The surface we followed on this PIN domain-containing protein was a patch of helices and loops, where aromatic and aliphatic side chains lay among charged ones. An 87-residue minibinder covered it, mainly with three strands and their nearby loops. Everything said here about binding, structures and outcomes alike, came from computed predictions rather than measurements.

The target sequence was: MAALPCLVTAKVAGTENQTRFVIDSSVVIPWYLEQSLTPISLLFLQRLEHCQAPGVISSHVSQVLWSYCQEDLLSGTVGAAALRHFRRAMKHKITPSEDLADRALEISLDLRLAPPLCLYFALAERQEADLVTAFQPFHEAVRGTPYAAMVTDLRTFH

The binder started as: SRSLDEPYTVAVELGGAVVFFLAGGDRARVLTDDPESPLAGLDDAATREEYRERIREALRREFPDASDEQVEERVDLLMAALEELAR

Modelled complex:
């Protein structure tokens, strides 16, 4: 299918066993800024009913959008619209970061990775879901640990 | 400085929905979570002209140094991308 339609109807099925993926900003940013990863990242936008994220993702998406605006690669108007759209799309798919904090700290001590980043691992573990990411520090941190089993590289996703 | 010859994103409200256009070269990708309202408007000539004007305004806001000809060429491109989604 050559069409790149952007109809994403988020269906909340009301069951946690339908969550397959936890996503981070590396999956989200290509929705709004054409990159080599845009085609594969859009598969997750089309399947948002299977995706969740910890609350911190909004701050991470904001930070990347802001960086593009500082480099004059994106206007503040478009950046604000993207964040609003993202927040609406994810409204019923966010787990509050405070609900994950205790486990995120434990994982952070195991991986020597800052606790806000480990909120993604804590959520993926809780949901028995895959953390899908192109953020290389995640892949580097889990290499050689049991946590590697829950992380999938966006760049090779099928 | 920003140029219509480089990849760009514009966001435009069409038919009550925010529509993102990810454009570059002679191609554009359309992103929206509610395409039915924008696509239904394509059946009406007055609404198509309103869409063109909204897109033109967004392009002029984002690219104030672009010529009228450059802007109009991109209005045609983005409208064509929206119409292709309707097929």
């Amino acid at each position: 299918m050559a069409a790149l339609p952007c109809l994403v109807t988020a269906k909340v099925a009301g069951t946690e066993n339908q969550t397959r993926f936890v996503i981070d900003s590396s999956v989200v940013i290509p929705w709004y800024l054409e990159q080599s990863l845009t085609p594969i990242s859009l598969l997750f936008l089309q399947r948002l009913e299977h995706c969740q994220a910890p609350g911190v993702i909004s701050s991470h998406v904001s930070q990347v959008l802001w960086s593009y605006c500082q480099e004059d690669l994106l206007s503040g108007t478009v950046g604000a619209a993207a964040l609003r759209h993202f927040r609406r799309a994810m409204k019923h798919k966010i787990t509050p970061s405070e609900d994950l904090a205790d486990r995120a700290l434990e994982i952070s001590l195991d991986l020597r990775l800052a606790p806000p980043l480990c909120l993604y691992f804590a959520l993926a573990e809780r949901q028995e879901a895959d953390l899908v990411t192109a953020f290389q520090p995640f892949h580097e941190a889990v290499r050689g640990t049991p946590y590697a089993a829950m992380v999938t590289d966006l760049r090779t996703f099928h | 400085s920003r140029s219509l010859d480089e990849p760009y994103t514009v966001a435009v409200e069409l038919g009550g929905a925010v529509v993102f256009f990810l454009a570059g070269g002679d191609r554009a990708r359309v992103l929206t979570d509610d395409p039915e309202s924008p696509l239904a408007g394509l059946d009406d000539a007055a609404t198509r002209e309103e869409y063109r004007e909204r897109i033109r305004e967004a392009l002029r806001r984002e690219f104030p140094d672009a010529s009228d000809e450059q802007v109009e060429e991109r209005v045609d491109l983005l409208m064509a991308a929206l119409e292709e989604l309707a097929r």

Each mutant was made from the working design, meaning the best so far, and compared with it. All edits were to the binder.

We began with T9F, in the first strand, where threonine hydrogen-bonded to the backbone of target Y32 and rested against target V78. The edit was predicted to be severely damaging. No reliable binding arrangement emerged, so we could only infer why: phenylalanine has no hydroxyl for that bond, and its ring may have been too large.

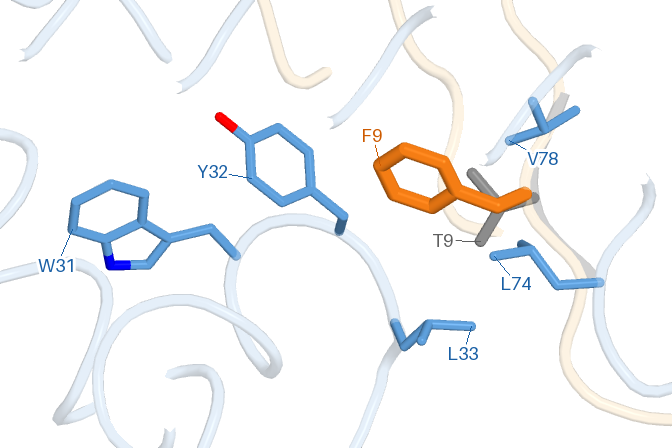
T9F is laid onto the earlier pose, with the old side chain gray, the new one orange, and target residues including Y32 and V78 blue. Throughout, dashed lines are the polar contacts of just the one model drawn; a bond that most other predictions lack is treated as absent in the text.

Next came R29L, in the third strand. The arginine lay along target E34, T38 and L42, forming a salt bridge with E34. Leucine was predicted to be damaging. It touched target L4 and E34 but no longer reached T38 or L42, and the loss of both reach and charge probably mattered.

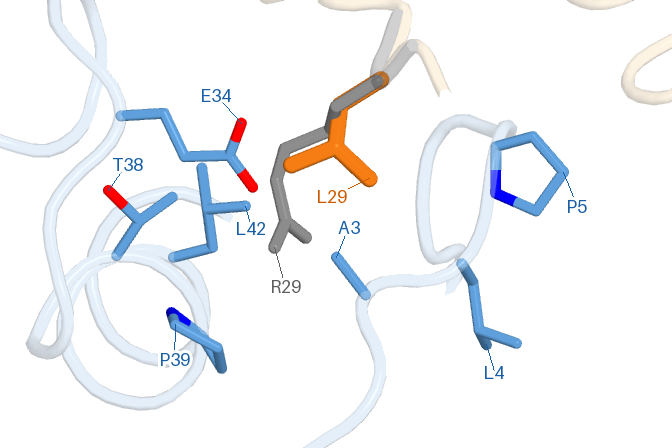
R29L is shown with target L4, E34, T38 and L42.

The mutant A11M/D33N changed a first-strand alanine that grazed target V78 and A81, along with a loop aspartate that leaned on target H85. Together, the edits were predicted to be highly damaging. Yet methionine settled against target A81, and asparagine kept the H85 contact while adding a hydrogen bond to it. These contacts did not explain the result, and neither edit could be singled out.

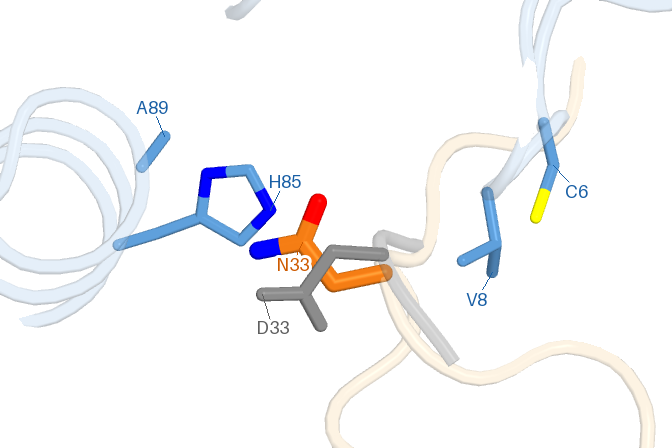
The D33N edit appears with target C6, V8, H85 and A89.

In the binder's third helix, L85Q replaced a leucine that only brushed target P5 and C6. This was predicted to be tolerated, with essentially no change, and the working design kept its leucine. Glutamine made no lasting contact, suggesting that the position contributed little to the interface.

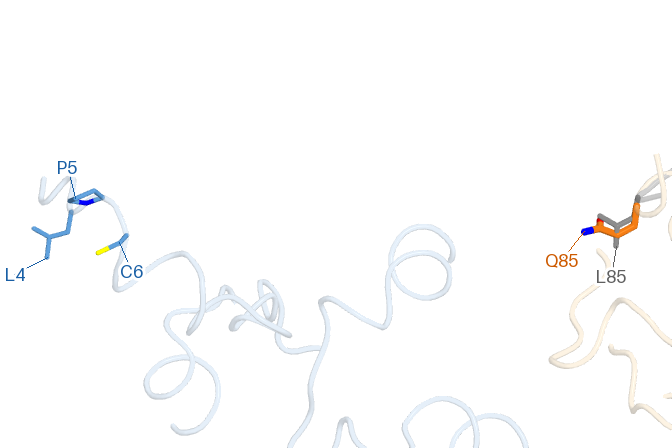
L85Q is shown near target L4, P5 and C6.

With T9K we returned to the threonine that bonded to the backbone of target Y32 and touched target V78. Lysine was predicted to be very damaging, and the binder could not be placed with confidence. An aromatic ring and a long, charged chain had now fared alike, which suggested a need for threonine's compact shape, its hydroxyl, or both.

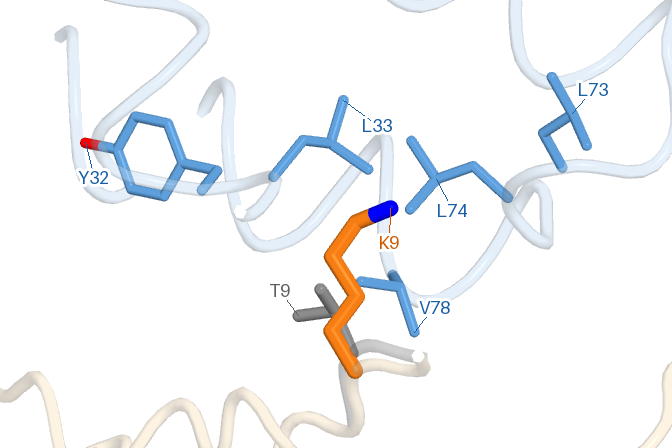
T9K is overlaid on the earlier pose, beside target Y32, L33, L74 and V78.

D33Y put a tyrosine in place of the loop aspartate resting on target H85. The prediction was that it would be tolerated, without real gain, so it was not kept. Tyrosine touched target H85, R88 and A89, with a backbone hydrogen bond to H85. However, the binder shifted and its L22 lost target L33, perhaps offsetting the additions.

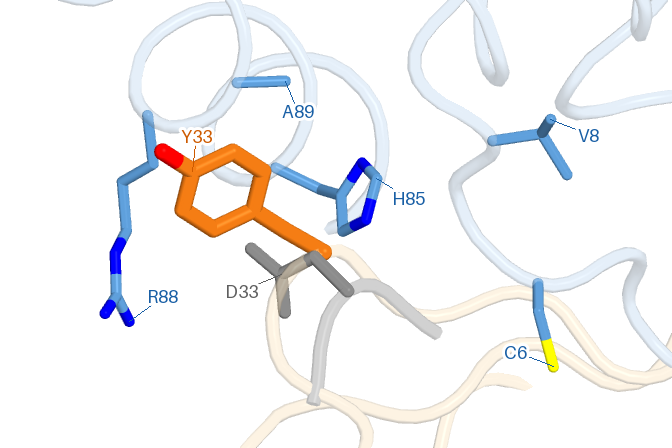
D33Y appears beside target H85, R88 and A89.

In the second helix, E62P removed a glutamate that hydrogen-bonded to target S75. Proline was predicted to be tolerated, leaving matters about level, and was not adopted. The binder sat differently, with the proline against target E34. Proline often disturbs helices, and the contacts alone did not explain why this arrangement did about as well.

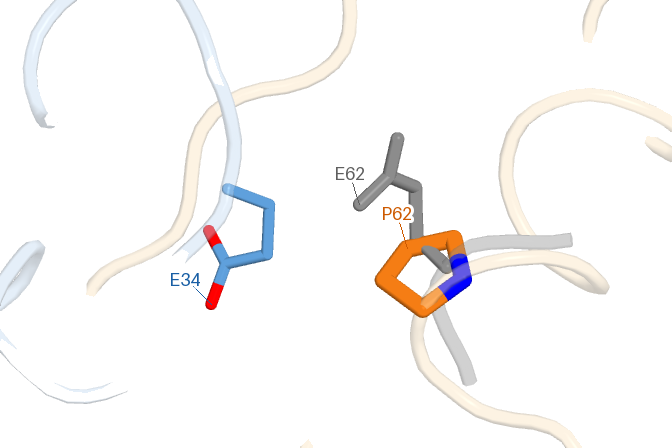
E62P is shown with target E34, the old binder laid onto the new pose.

R29I/L85F combined edits to the arginine spanning target E34, T38 and L42 and the leucine skimming target P5 and C6. This mutant was predicted to be damaging. Isoleucine retained only target E34, without the salt bridge, and phenylalanine found no steady partner. The resemblance to R29L pointed toward position 29, although the pair did not isolate it.

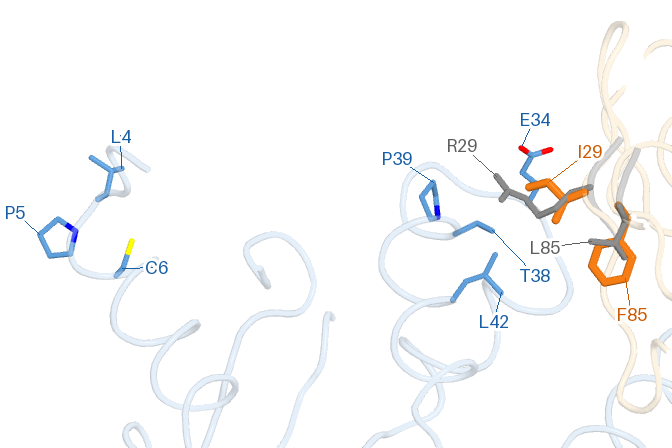
R29I/L85F is drawn with target P5, C6, E34, T38 and L42.

Then came F20L, in the second strand, where phenylalanine contacted target Y32, A81, A82 and H85. The edit was predicted to be advantageous, and it entered the working design. Leucine kept target Y32, A81 and H85 as the binder shifted. Binder R2 gained a salt bridge to target D72 and contact with S75, while binder A11 met target V78. In exchange, binder L22 left target L33 and E34, and binder D33 left target H85. A smaller hydrophobic side chain may have let the whole binder seat more favorably.

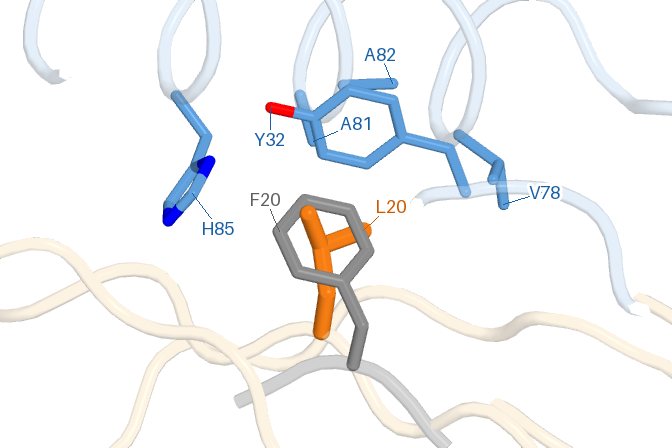
F20L is shown among target Y32, V78, A81, A82 and H85.

On that background, R2N changed the loop arginine lying against target D72, L73 and S75 and salt-bridging to D72. Asparagine was predicted to be strongly damaging. It held no stable contact, and binder L20 also lost target H85. A short, neutral side chain presumably could not replace a long, positive one reaching toward an acidic residue.

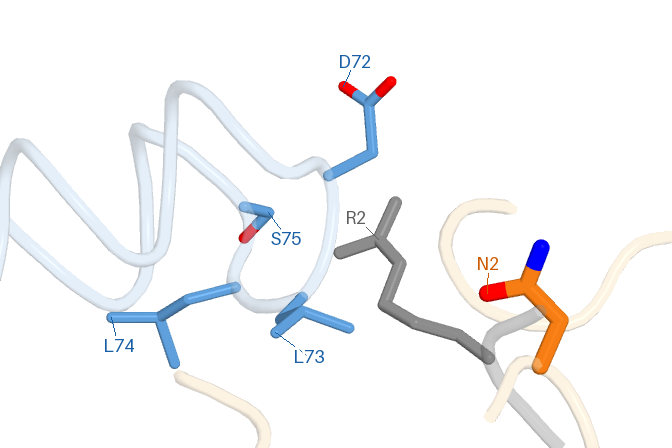
R2N appears with target D72, L73, L74 and S75.

V18L lengthened a second-strand valine that scarcely reached target A81 and R84. Predicted to be advantageous, it joined F20L in the working design. Leucine made fuller contact with both residues, probably because its extra carbon helped span the gap. Binder E13 gained a salt bridge to target R84, and binder L31 gained contact with target W31. Meanwhile, binder L20 traded target Y32 for A82, and binder A11 lost target V78.

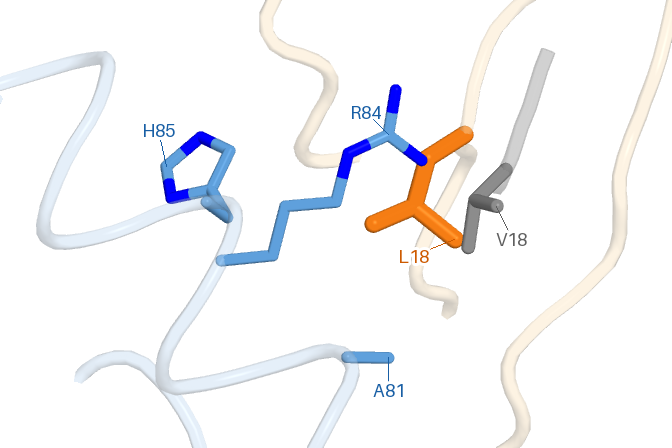
V18L is shown beside target A81, R84 and H85.

L31R/D33V altered a third-strand leucine nestled against target W31, Y32, L45 and H85, plus the aspartate that by now formed a salt bridge with target R88. The combination was predicted to be severely damaging, and it yielded no dependable pose. Placing a charge among largely hydrophobic neighbors could have been responsible, as could removing the salt bridge.

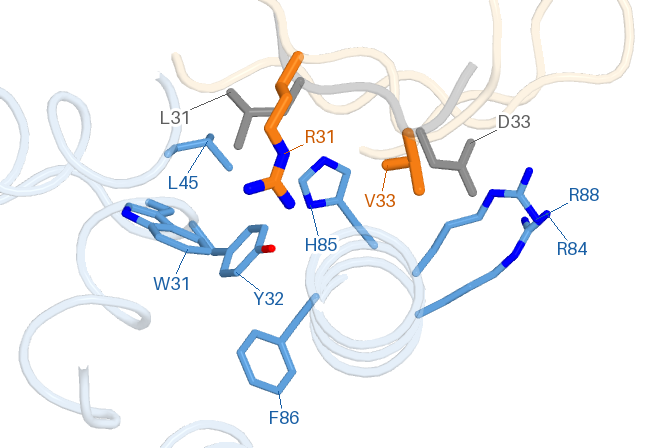
L31R/D33V is laid onto the earlier pose, with target W31, Y32, L45, H85 and R88.

L85A trimmed the third-helix leucine, which at this stage had no persistent target contact. Alanine was predicted to be tolerated, making little difference, and was not carried forward. It too stayed clear of the target, although binder L20 regained target Y32. As with glutamine, the position seemed peripheral.

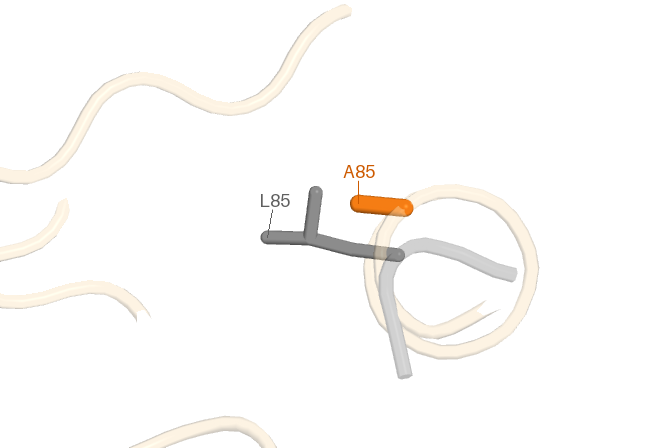
L85A is shown with no target residue near enough to draw.

L20V/L22E changed two second-strand leucines, the first touching target A81, A82 and H85, the second target W31, Y32 and L33. This pair was predicted to be highly damaging. No trustworthy arrangement was available to inspect. Valine may have been too short, or glutamate unwelcome beside hydrophobic residues and the target's acidic E34, but the effects could not be separated.

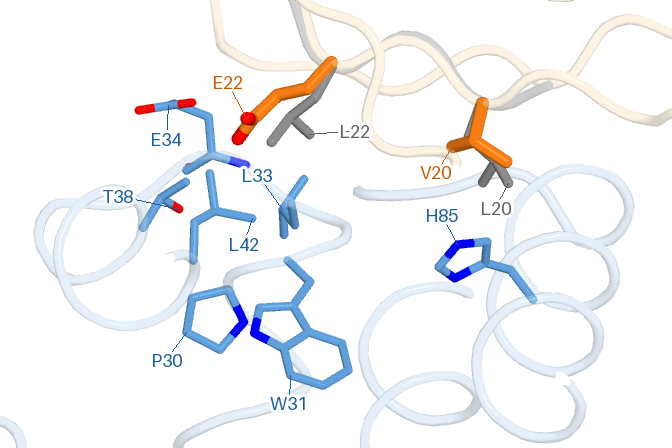
L20V/L22E is overlaid on the earlier pose, with target W31, L33, E34 and H85.

L22V/R29Y replaced the leucine against target W31, Y32 and L33, and the arginine that salt-bridged to target E34 and touched L42. The mutant was predicted to be advantageous and became the working design. Valine contacted target Y32, L33 and E34, while tyrosine lay against target T38 and L42 and hydrogen-bonded to the backbone of P30 and W31. As the pose shifted, binder L20 exchanged target A82 for Y32, binder R2 lost target S75, and binder E13 lost its bridge to target R84. Tyrosine may have supplied the reach and polar bonding that leucine and isoleucine lacked at position 29, but the credit belonged to the pair.

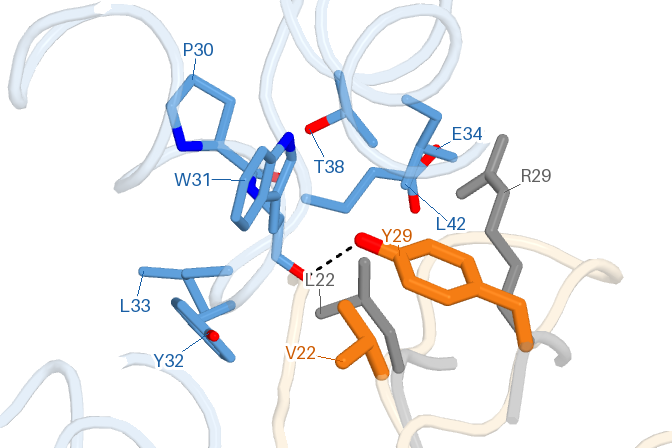
L22V/R29Y is shown with target P30, W31, Y32, L33, E34, T38 and L42.

That left V18L/F20L/L22V/R29Y as the best design overall, predicted to be far better than the start, with a confidently modelled interface.

Its sequence was: SRSLDEPYTVAVELGGALVLFVAGGDRAYVLTDDPESPLAGLDDAATREEYRERIREALRREFPDASDEQVEERVDLLMAALEELAR

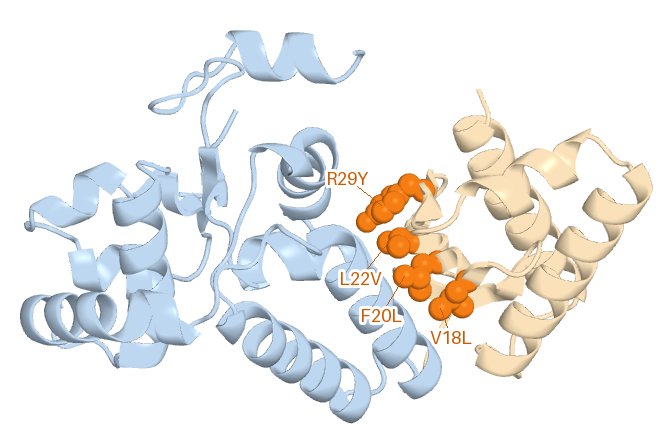
The whole final complex shows the target in pale blue and the binder in pale orange, with the V18L/F20L/L22V/R29Y side chains as orange spheres.

So what did this target want? The predictions favored moderately sized hydrophobic side chains across the binder's strands: L18 against target A81, L20 against target Y32, A81 and H85, V22 along target Y32 to E34, and L31 against target W31, Y32 and H85. They also favored hydroxyl-bearing residues that could bond to the target's backbone, a compact threonine at binder position 9 and, alongside V22, a tyrosine at 29. Around these, binder R2 met target D72, while binder R27 and D33 formed salt bridges with target E34 and R88, respectively.

The predictions argued against bulky or long side chains at binder position 9, shortening R2 to asparagine, and purely aliphatic residues at 29. Charge at 22 or 31 also looked risky, though it was tried only in paired edits, and A11M/D33N was a combination to avoid. Binder positions 62 and 85 appeared more forgiving, and added contacts alone never guaranteed better predicted binding.